# Substitutions in a minibinder against a GyrI-like domain-containing protein

A helical tryptophan is the landmark of this site on a GyrI-like domain-containing protein from a Nitrososphaerota archaeon. Its helix runs from a largely hydrophobic stretch to a polar, charged end, and the target's N-terminal segment lies alongside.

Target sequence: MLVDFKIKKFSGCRVASITYVGPYREGGDMMREEFNQIVKWARKKGVRTGRWFFFAMLDESEVPDKKRRWEAAIEVKGAKAEAQGGIRFRKLPDQLVASVTFDPEKVSPRVIYYGLEGWLEQLRKDREYKSAGTTREVYTRDPWRSARAWANVEVQVPVKKLR

Starting binder, 77 residues: MSEKAERFRALLEQAKAKGVITEEQKQEILRAFQSGDPEEQEAVLYLFLALLRSASENGDKELWRALFDAFREMMSN

Computed backbone of the complex, before any changes:
Amino acid sequence: MLVDFKIKKFSGCRVASITYVGPYREGGDMMREEFNQIVKWARKKGVRTGRWFFFAMLDESEVPDKKRRWEAAIEVKGAKAEAQGGIRFRKLPDQLVASVTFDPEKVSPRVIYYGLEGWLEQLRKDREYKSAGTTREVYTRDPWRSARAWANVEVQVPVKKLR
Amino acid sequence: MSEKAERFRALLEQAKAKGVITEEQKQEILRAFQSGDPEEQEAVLYLFLALLRSASENGDKELWRALFDAFREMMSN
């Protein structure tokens, strides 16, 4: 698979989300319970989910680990229902994103995140694009229930064109 | 030899000619690329990240682009 860094258009969607505040939870199941809570809530309330699952690091700058904010979000479709248990509705807008897709079995996520950071800084210095939102990981299915979701991880950073 | 390997080698020669990498570093990068060893490749990818930062700080856009292309090629093995 070619690891390619590109600017692409993200078609917006509506999501139901839960925020966790605290350090990254180790064990390979970060945000698993939060995704499960959204799925269970959607089933109970008759809310139809789409295919997109999002995991975001909400802080754009350094913060203490116990104040760090993380978000699990699932695309939702159709009518809204009453949110419960810390679940919130919000829109992800149509927007440009800097995007890279990779296989974490072949390339360390750390290398990918640093590479993306360096690329975005160069795009800003060249006055082509600047960051315009928080970094997120995007999955086409539940990352904790499908091994296929882990074979192709996309990282996105919202951007705005400068020229 | 493949076209991919020839292109990768040419990118490294450009970096060396501009004094950004040493001959020793060039050979280390080539060994990691040719071996396909994930641990060797990861170590070299961190070297690429440092080289990219240096090229960016020096304002050398042509070198930065060449290094970034090589960086992507290493990861796309």

All structures and binding outcomes here are computed predictions, not measurements. Each trial changes the parent sequence, meaning the best binder up to that point.

## Trial 1: I21L and M75V

Binder Ile21 lies in a loop with no lasting target contact, while Met75, in helix 4, rests against target Val3, Phe5 and Val107. The pair yields a binder predicted to grip the target more firmly than the parent sequence, and both substitutions are kept.

Val75 retains target Val3 and Val107 but gives up Phe5, and Leu21 stays off the interface. A compact side chain may fill this hydrophobic spot with less loss of flexibility, although either substitution could be responsible.

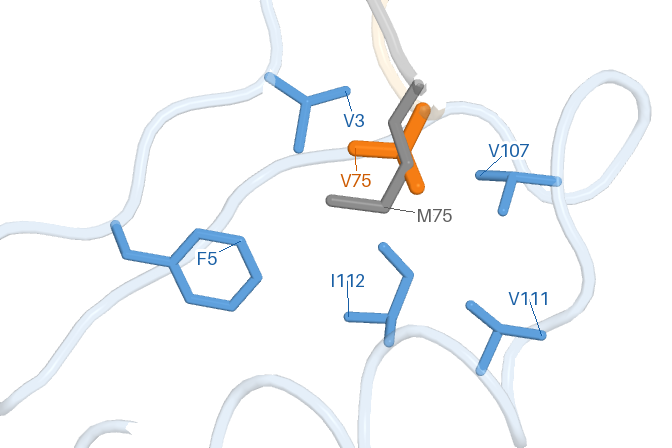
M75V, with the old side chain in gray, the new one in orange, and target Val3, Phe5, Val107, Val111 and Ile112 in blue. The close-ups each come from a single predicted structure, whose polar contacts are dashed; some don't hold up in repeat predictions, and the text doesn't count them.

## Trial 2: L45F, L49Q and F71L

In binder helix 3, Leu45 touches target Val111 and Leu49 touches Tyr114. Binder Phe71, in helix 4, covers target Phe5, Val111 and Gly115. If these substitutions were made, predicted binding would be severely compromised, so they are dropped.

The variant has no reliable modelled placement. Changing size and polarity together may disrupt the hydrophobic center of the interface.

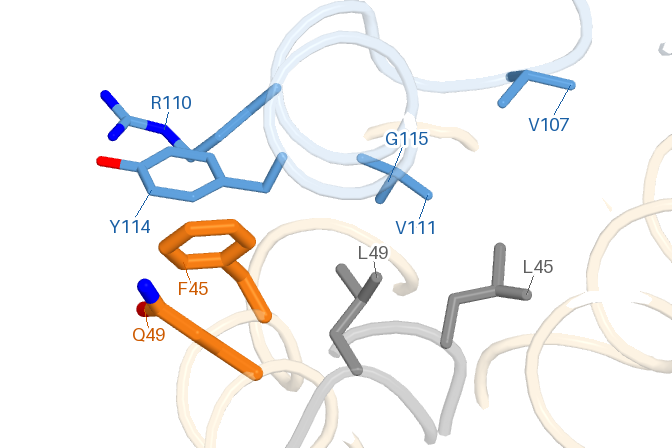
L49Q and L45F near target Val107, Arg110, Val111, Tyr114 and Gly115.

## Trial 3: S56Y and S76R

Binder Ser56 hydrogen-bonds to target Gln122 and Lys125. Binder Ser76 touches target Leu2 and hydrogen-bonds to the Val3 backbone. As for S56Y with S76R, the variant is expected to bind far more loosely, and the parent sequence stands.

No dependable arrangement of the complex emerges. Losing the serine hydrogen bonds, or accommodating much larger side chains, could explain this.

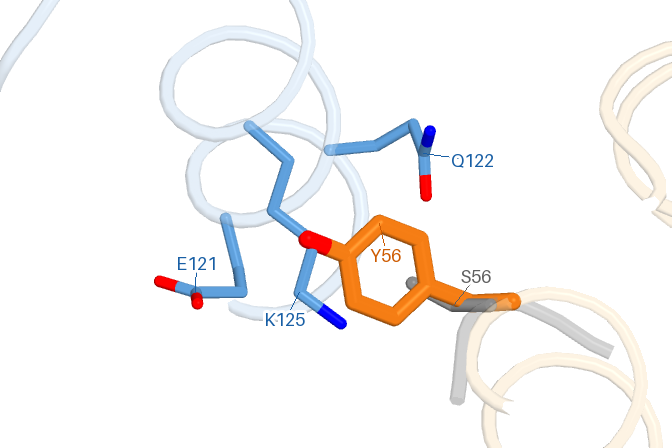
S56Y, overlaid on the parent pose, beside target Glu121, Gln122 and Lys125.

## Trial 4: L45N, K61E and F68N

Binder Leu45 contacts target Val111, Lys61 forms a salt bridge with target Asp126, and Phe68 lies against target Phe5 and Trp119. The computed affinity conferred by this set trails that of the parent sequence by a wide margin, and it is discarded.

The new contacts are uncertain. Glu61 would probably repel target Asp126, and asparagine cannot reproduce the aromatic surface of Phe68, but the effects are not separated.

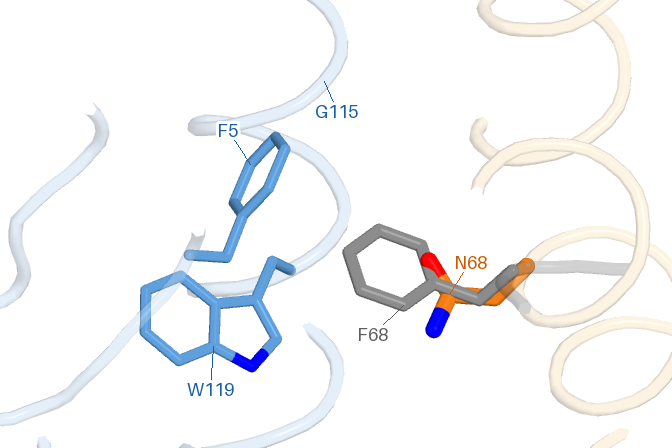
F68N with target Phe5, Gly115 and Trp119.

## Trial 5: V75Y and S76M

At the end of binder helix 4, Val75 meets target Val3 and Val107, while Ser76 meets target Leu2 and the Val3 backbone. The pair appears to impair predicted binding greatly and is not kept.

The binder cannot be placed with confidence. Tyrosine may be too bulky for a spot that accepts methionine and valine, and Met76 lacks a hydrogen-bonding hydroxyl.

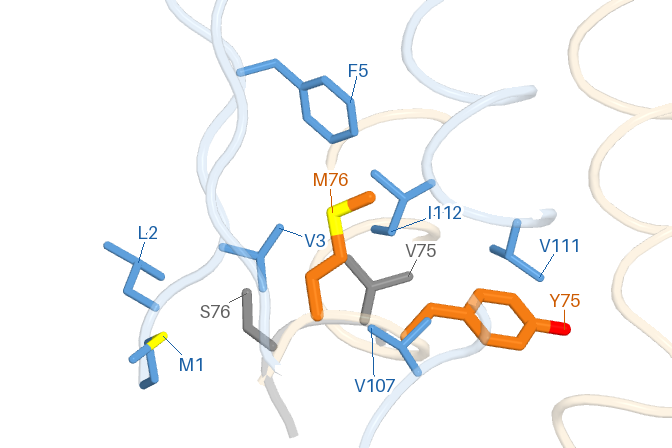
S76M and V75Y, overlaid on the parent pose, near target Leu2, Val3, Phe5 and Val107.

## Trial 6: E42L, F68L and R72Y

Binder Glu42 hydrogen-bonds to target Ser108, and Phe68 contacts target Phe5 and Trp119. Binder Arg72 pairs with target Asp4 and leans on Phe5. These substitutions yield a binder modelled to grip far less firmly, so the parent sequence remains.

The binding geometry is unresolved. The combined loss of a hydrogen bond, an aromatic contact and a salt bridge is a plausible cause.

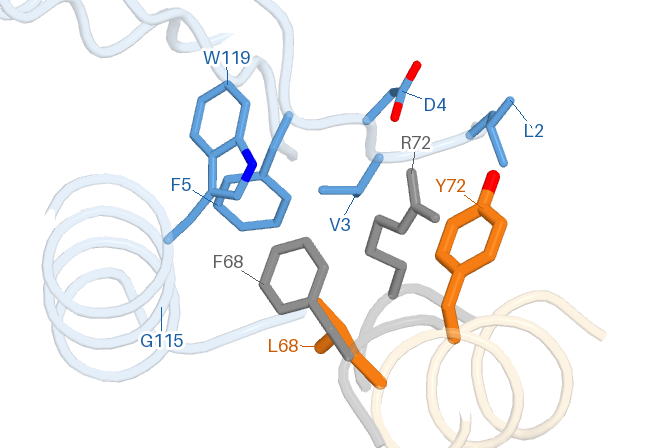
R72Y and F68L, overlaid on the parent pose, near target Asp4, Phe5, Gly115 and Trp119.

## Trial 7: L45Q

Binder Leu45, in helix 3, sits against target Val111. If L45Q were made, binding would be expected to improve, and the substitution is carried forward.

Gln45 still touches target Val111, so the contacts do not explain the gain. Its methylene groups may preserve the packing while its amide faces water. The position evidently tolerates some polarity, so the loss in trial 4 need not come from L45N.

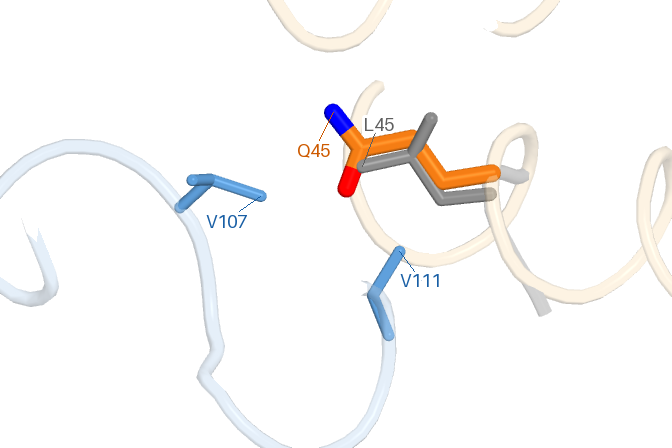
L45Q beside target Val107 and Val111.

## Trial 8: E57D

Binder Glu57, in helix 3, only grazes target Lys125. With E57D, the binder is predicted to bind much like the parent sequence, which is retained.

Asp57 forms a salt bridge with target Lys125. Such a pair may gain little because both charges give up favorable interactions with water.

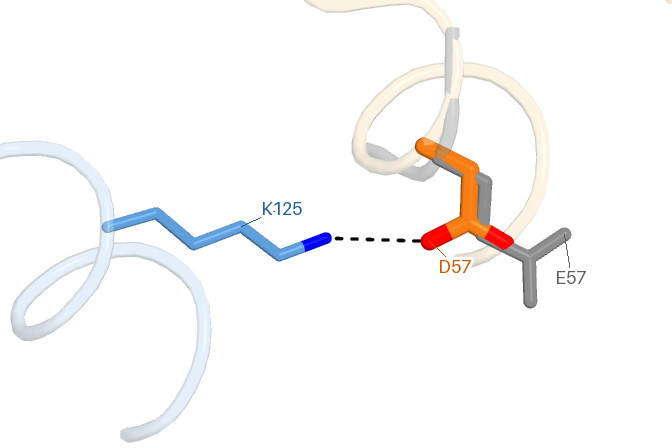
E57D beside target Lys125.

## Trial 9: Y46I, E57Q and F68Y

Binder Tyr46 spreads across target Arg110, Val111 and Tyr114. Binder Glu57 brushes target Lys125, and Phe68 meets target Phe5 and Trp119. The predicted affinity of this variant falls far below that of the parent sequence, and it is set aside.

No trustworthy pose results. Isoleucine probably cannot span the surface that Tyr46 covers, and a hydroxyl at position 68 may be buried without a partner.

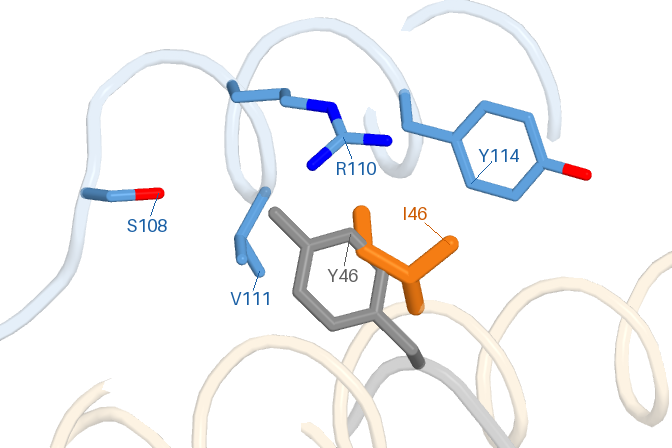
Y46I with target Ser108, Arg110, Val111 and Tyr114.

## Trial 10: F48V, S56R and R72K

Binder Phe48, in helix 3, makes no consistent target contact. Binder Ser56 hydrogen-bonds to target Gln122 and Lys125, and Arg72 engages target Asp4 and Phe5. Together, the substitutions appear to improve modelled binding, and all three enter the parent sequence.

Arg56 lies along target Glu121, Gln122 and Lys125. Lys72 preserves the salt bridge and packing, and Val48 remains off the interface. Arginine's longer reach near an acidic residue is an attractive explanation, but no variant isolates it. The Ser56 hydrogen bonds seem replaceable.

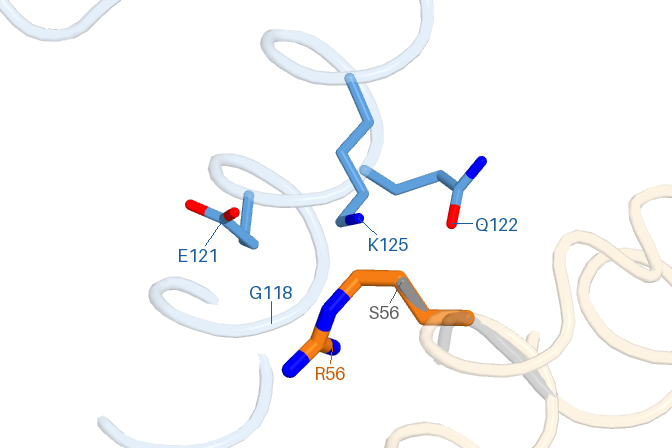
S56R with target Gly118, Glu121, Gln122 and Lys125.

## Trial 11: N77S

Asn77, the binder's C-terminal residue, makes only a glancing contact with target Lys106. If N77S were made, predicted binding would be essentially untouched, so Asn77 stays.

Ser77 hydrogen-bonds to the backbone of target Met1, partly through its own backbone. Bonds between chain ends may be too mobile to add much.

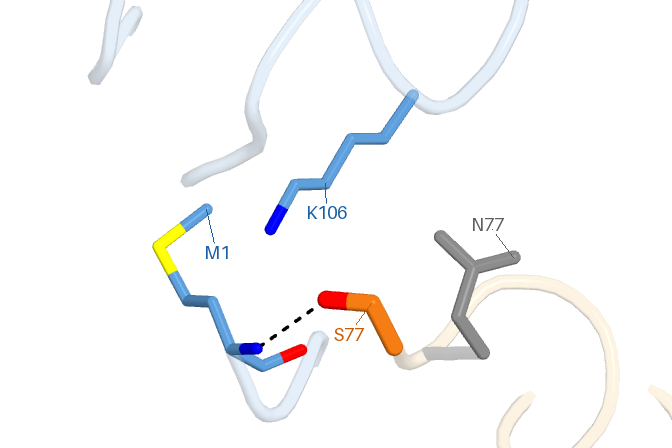
N77S near target Met1 and Lys106.

## Trial 12: L49D, W64F and K72E

Binder Leu49 contacts target Val111 and Tyr114, Trp64 rests on target Trp119 and Gln122, and Lys72 engages target Asp4 and Phe5. This variant is computed to bind far more loosely and is dropped.

Its position on the target is uncertain. Asp49 would put a charge against a hydrophobic surface, Glu72 would face acidic target Asp4, and Phe64 offers a smaller ring. Any of these could contribute.

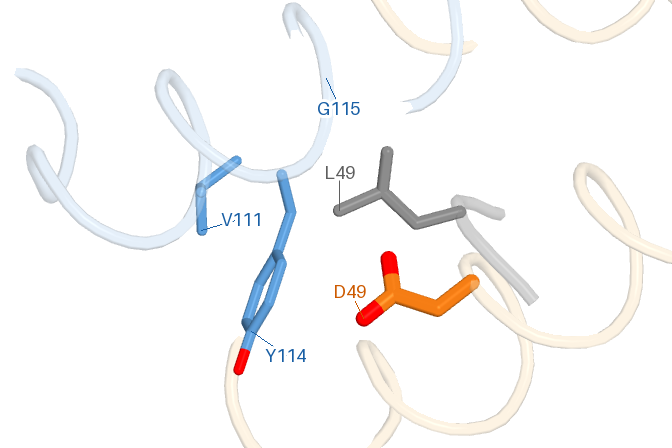
L49D, overlaid on the parent pose, near target Val111, Tyr114 and Gly115.

## Trial 13: K16V

Binder Lys16 sits in helix 1 and has no persistent contact with the target. The predicted affinity conferred by K16V trails far behind that of the parent sequence, so lysine is retained.

The complex has no reliable pose, and interface contacts offer no explanation. Valine is a poor helix former and might disturb the binder's own fold.

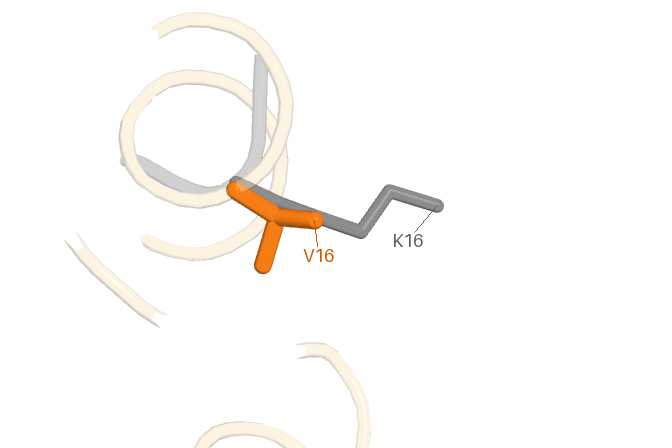
K16V, overlaid on the parent pose, with no target residue close enough to draw.

## Trial 14: P38M

Binder Pro38, in helix 3, also lacks a stable target contact. P38M appears to impair computed binding and is not adopted.

Met38 does not engage the target either, although binder Glu42 gains a hydrogen bond to target Ser108. That does not account for the loss. Proline may help define the start of the helix.

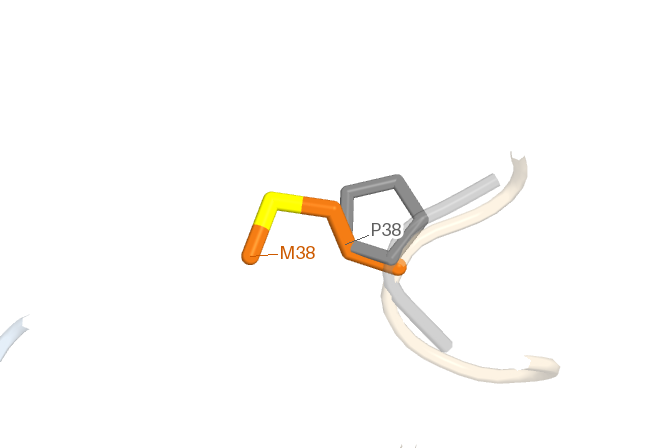
P38M, with no target residue near enough to show.

## Trial 15: R56T, S76M and N77E

Binder Arg56 lies along target Glu121, Gln122 and Lys125. Binder Ser76 meets target Leu2 and the Val3 backbone, while Asn77 skims target Lys106. The set yields a binder predicted to grip far less firmly, and it is discarded.

Thr56 keeps the same neighbors and hydrogen-bonds to target Gln122, while Glu77 grazes target Met1 and Lys106. Met76 still touches target Leu2 but loses the backbone bond. Elsewhere, binder Val75 loses a contact with target Ile112, Leu49 shifts from target Val111 to Gly115, and Glu42 reaches target Val111. The missing backbone bond is a reasonable suspect, since trials 3 and 5 also replace Ser76, though never alone.

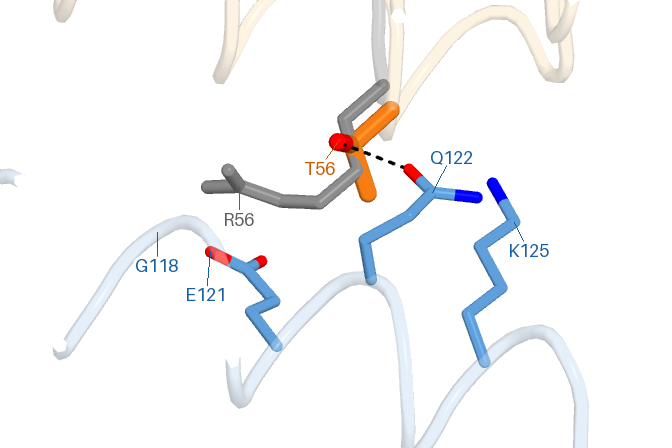
R56T with target Gly118, Glu121, Gln122 and Lys125.

## Trial 16: W64T

Binder Trp64, in helix 4, rests against target Trp119 and Gln122. If W64T were made, predicted binding would be severely compromised, so the parent sequence stands.

Thr64 reaches target Gln122 but no longer touches Trp119. Binder Leu49 again shifts from target Val111 to Gly115, and Glu42 picks up target Val111. Because this substitution stands alone, it suggests that packing between the two tryptophans is a major support of the interface.

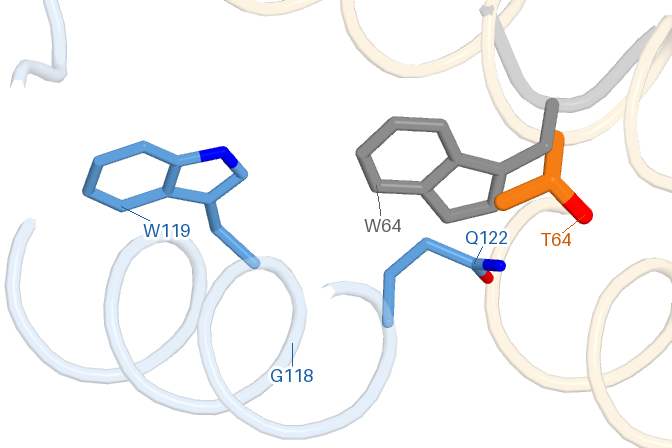
W64T with target Gly118, Trp119 and Gln122.

## The resulting binder

The best design is the one from trial 10, carrying I21L, L45Q, F48V, S56R, R72K and M75V. It is predicted to bind far better than the starting binder, and its interface is modelled with confidence.

Final sequence: MSEKAERFRALLEQAKAKGVLTEEQKQEILRAFQSGDPEEQEAVQYLVLALLRSARENGDKELWRALFDAFKEMVSN

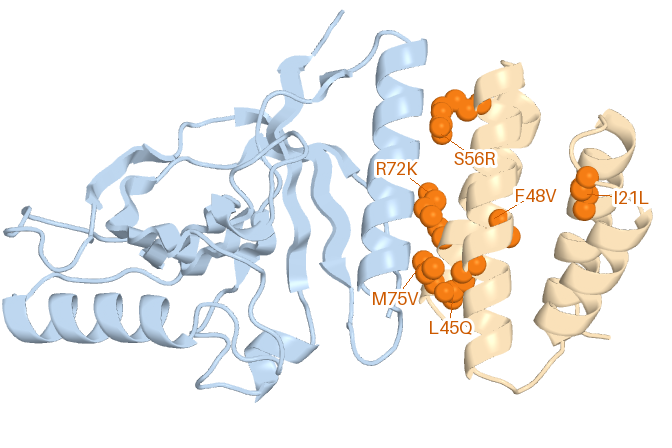
The whole final complex, with the target in pale blue, the binder in pale orange, and side chains that differ from the start as orange spheres.

## What this target wants from a binder

The predictions favor an aromatic face on binder helix 4, with Trp64 against target Trp119, Phe68 against target Phe5 and Trp119, and Phe71 over target Phe5, Val111 and Gly115. The case for Trp64 is the most direct, as the others change only in combinations. On binder helix 3, Tyr46 and Leu49 cover target Val111 and Tyr114, and glutamine is preferred to leucine at position 45.

Around this center, the favored binder places positive side chains near target acids: Arg56 by Glu121, Lys61 by Asp126 and Lys72 by Asp4. Helix 4 ends with a compact hydrophobic Val75 and with Ser76, which bonds to the target's Val3 backbone.

The predictions disfavor variants that shrink the aromatics, place acids against hydrophobic or acidic target residues, or add bulk at binder positions 75 and 76. Extra polar bonds from positions 57 and 77 bring no clear benefit. Binder Lys16 and Pro38 are best retained, since the replacements tried weaken predicted binding even though neither residue steadily touches the target.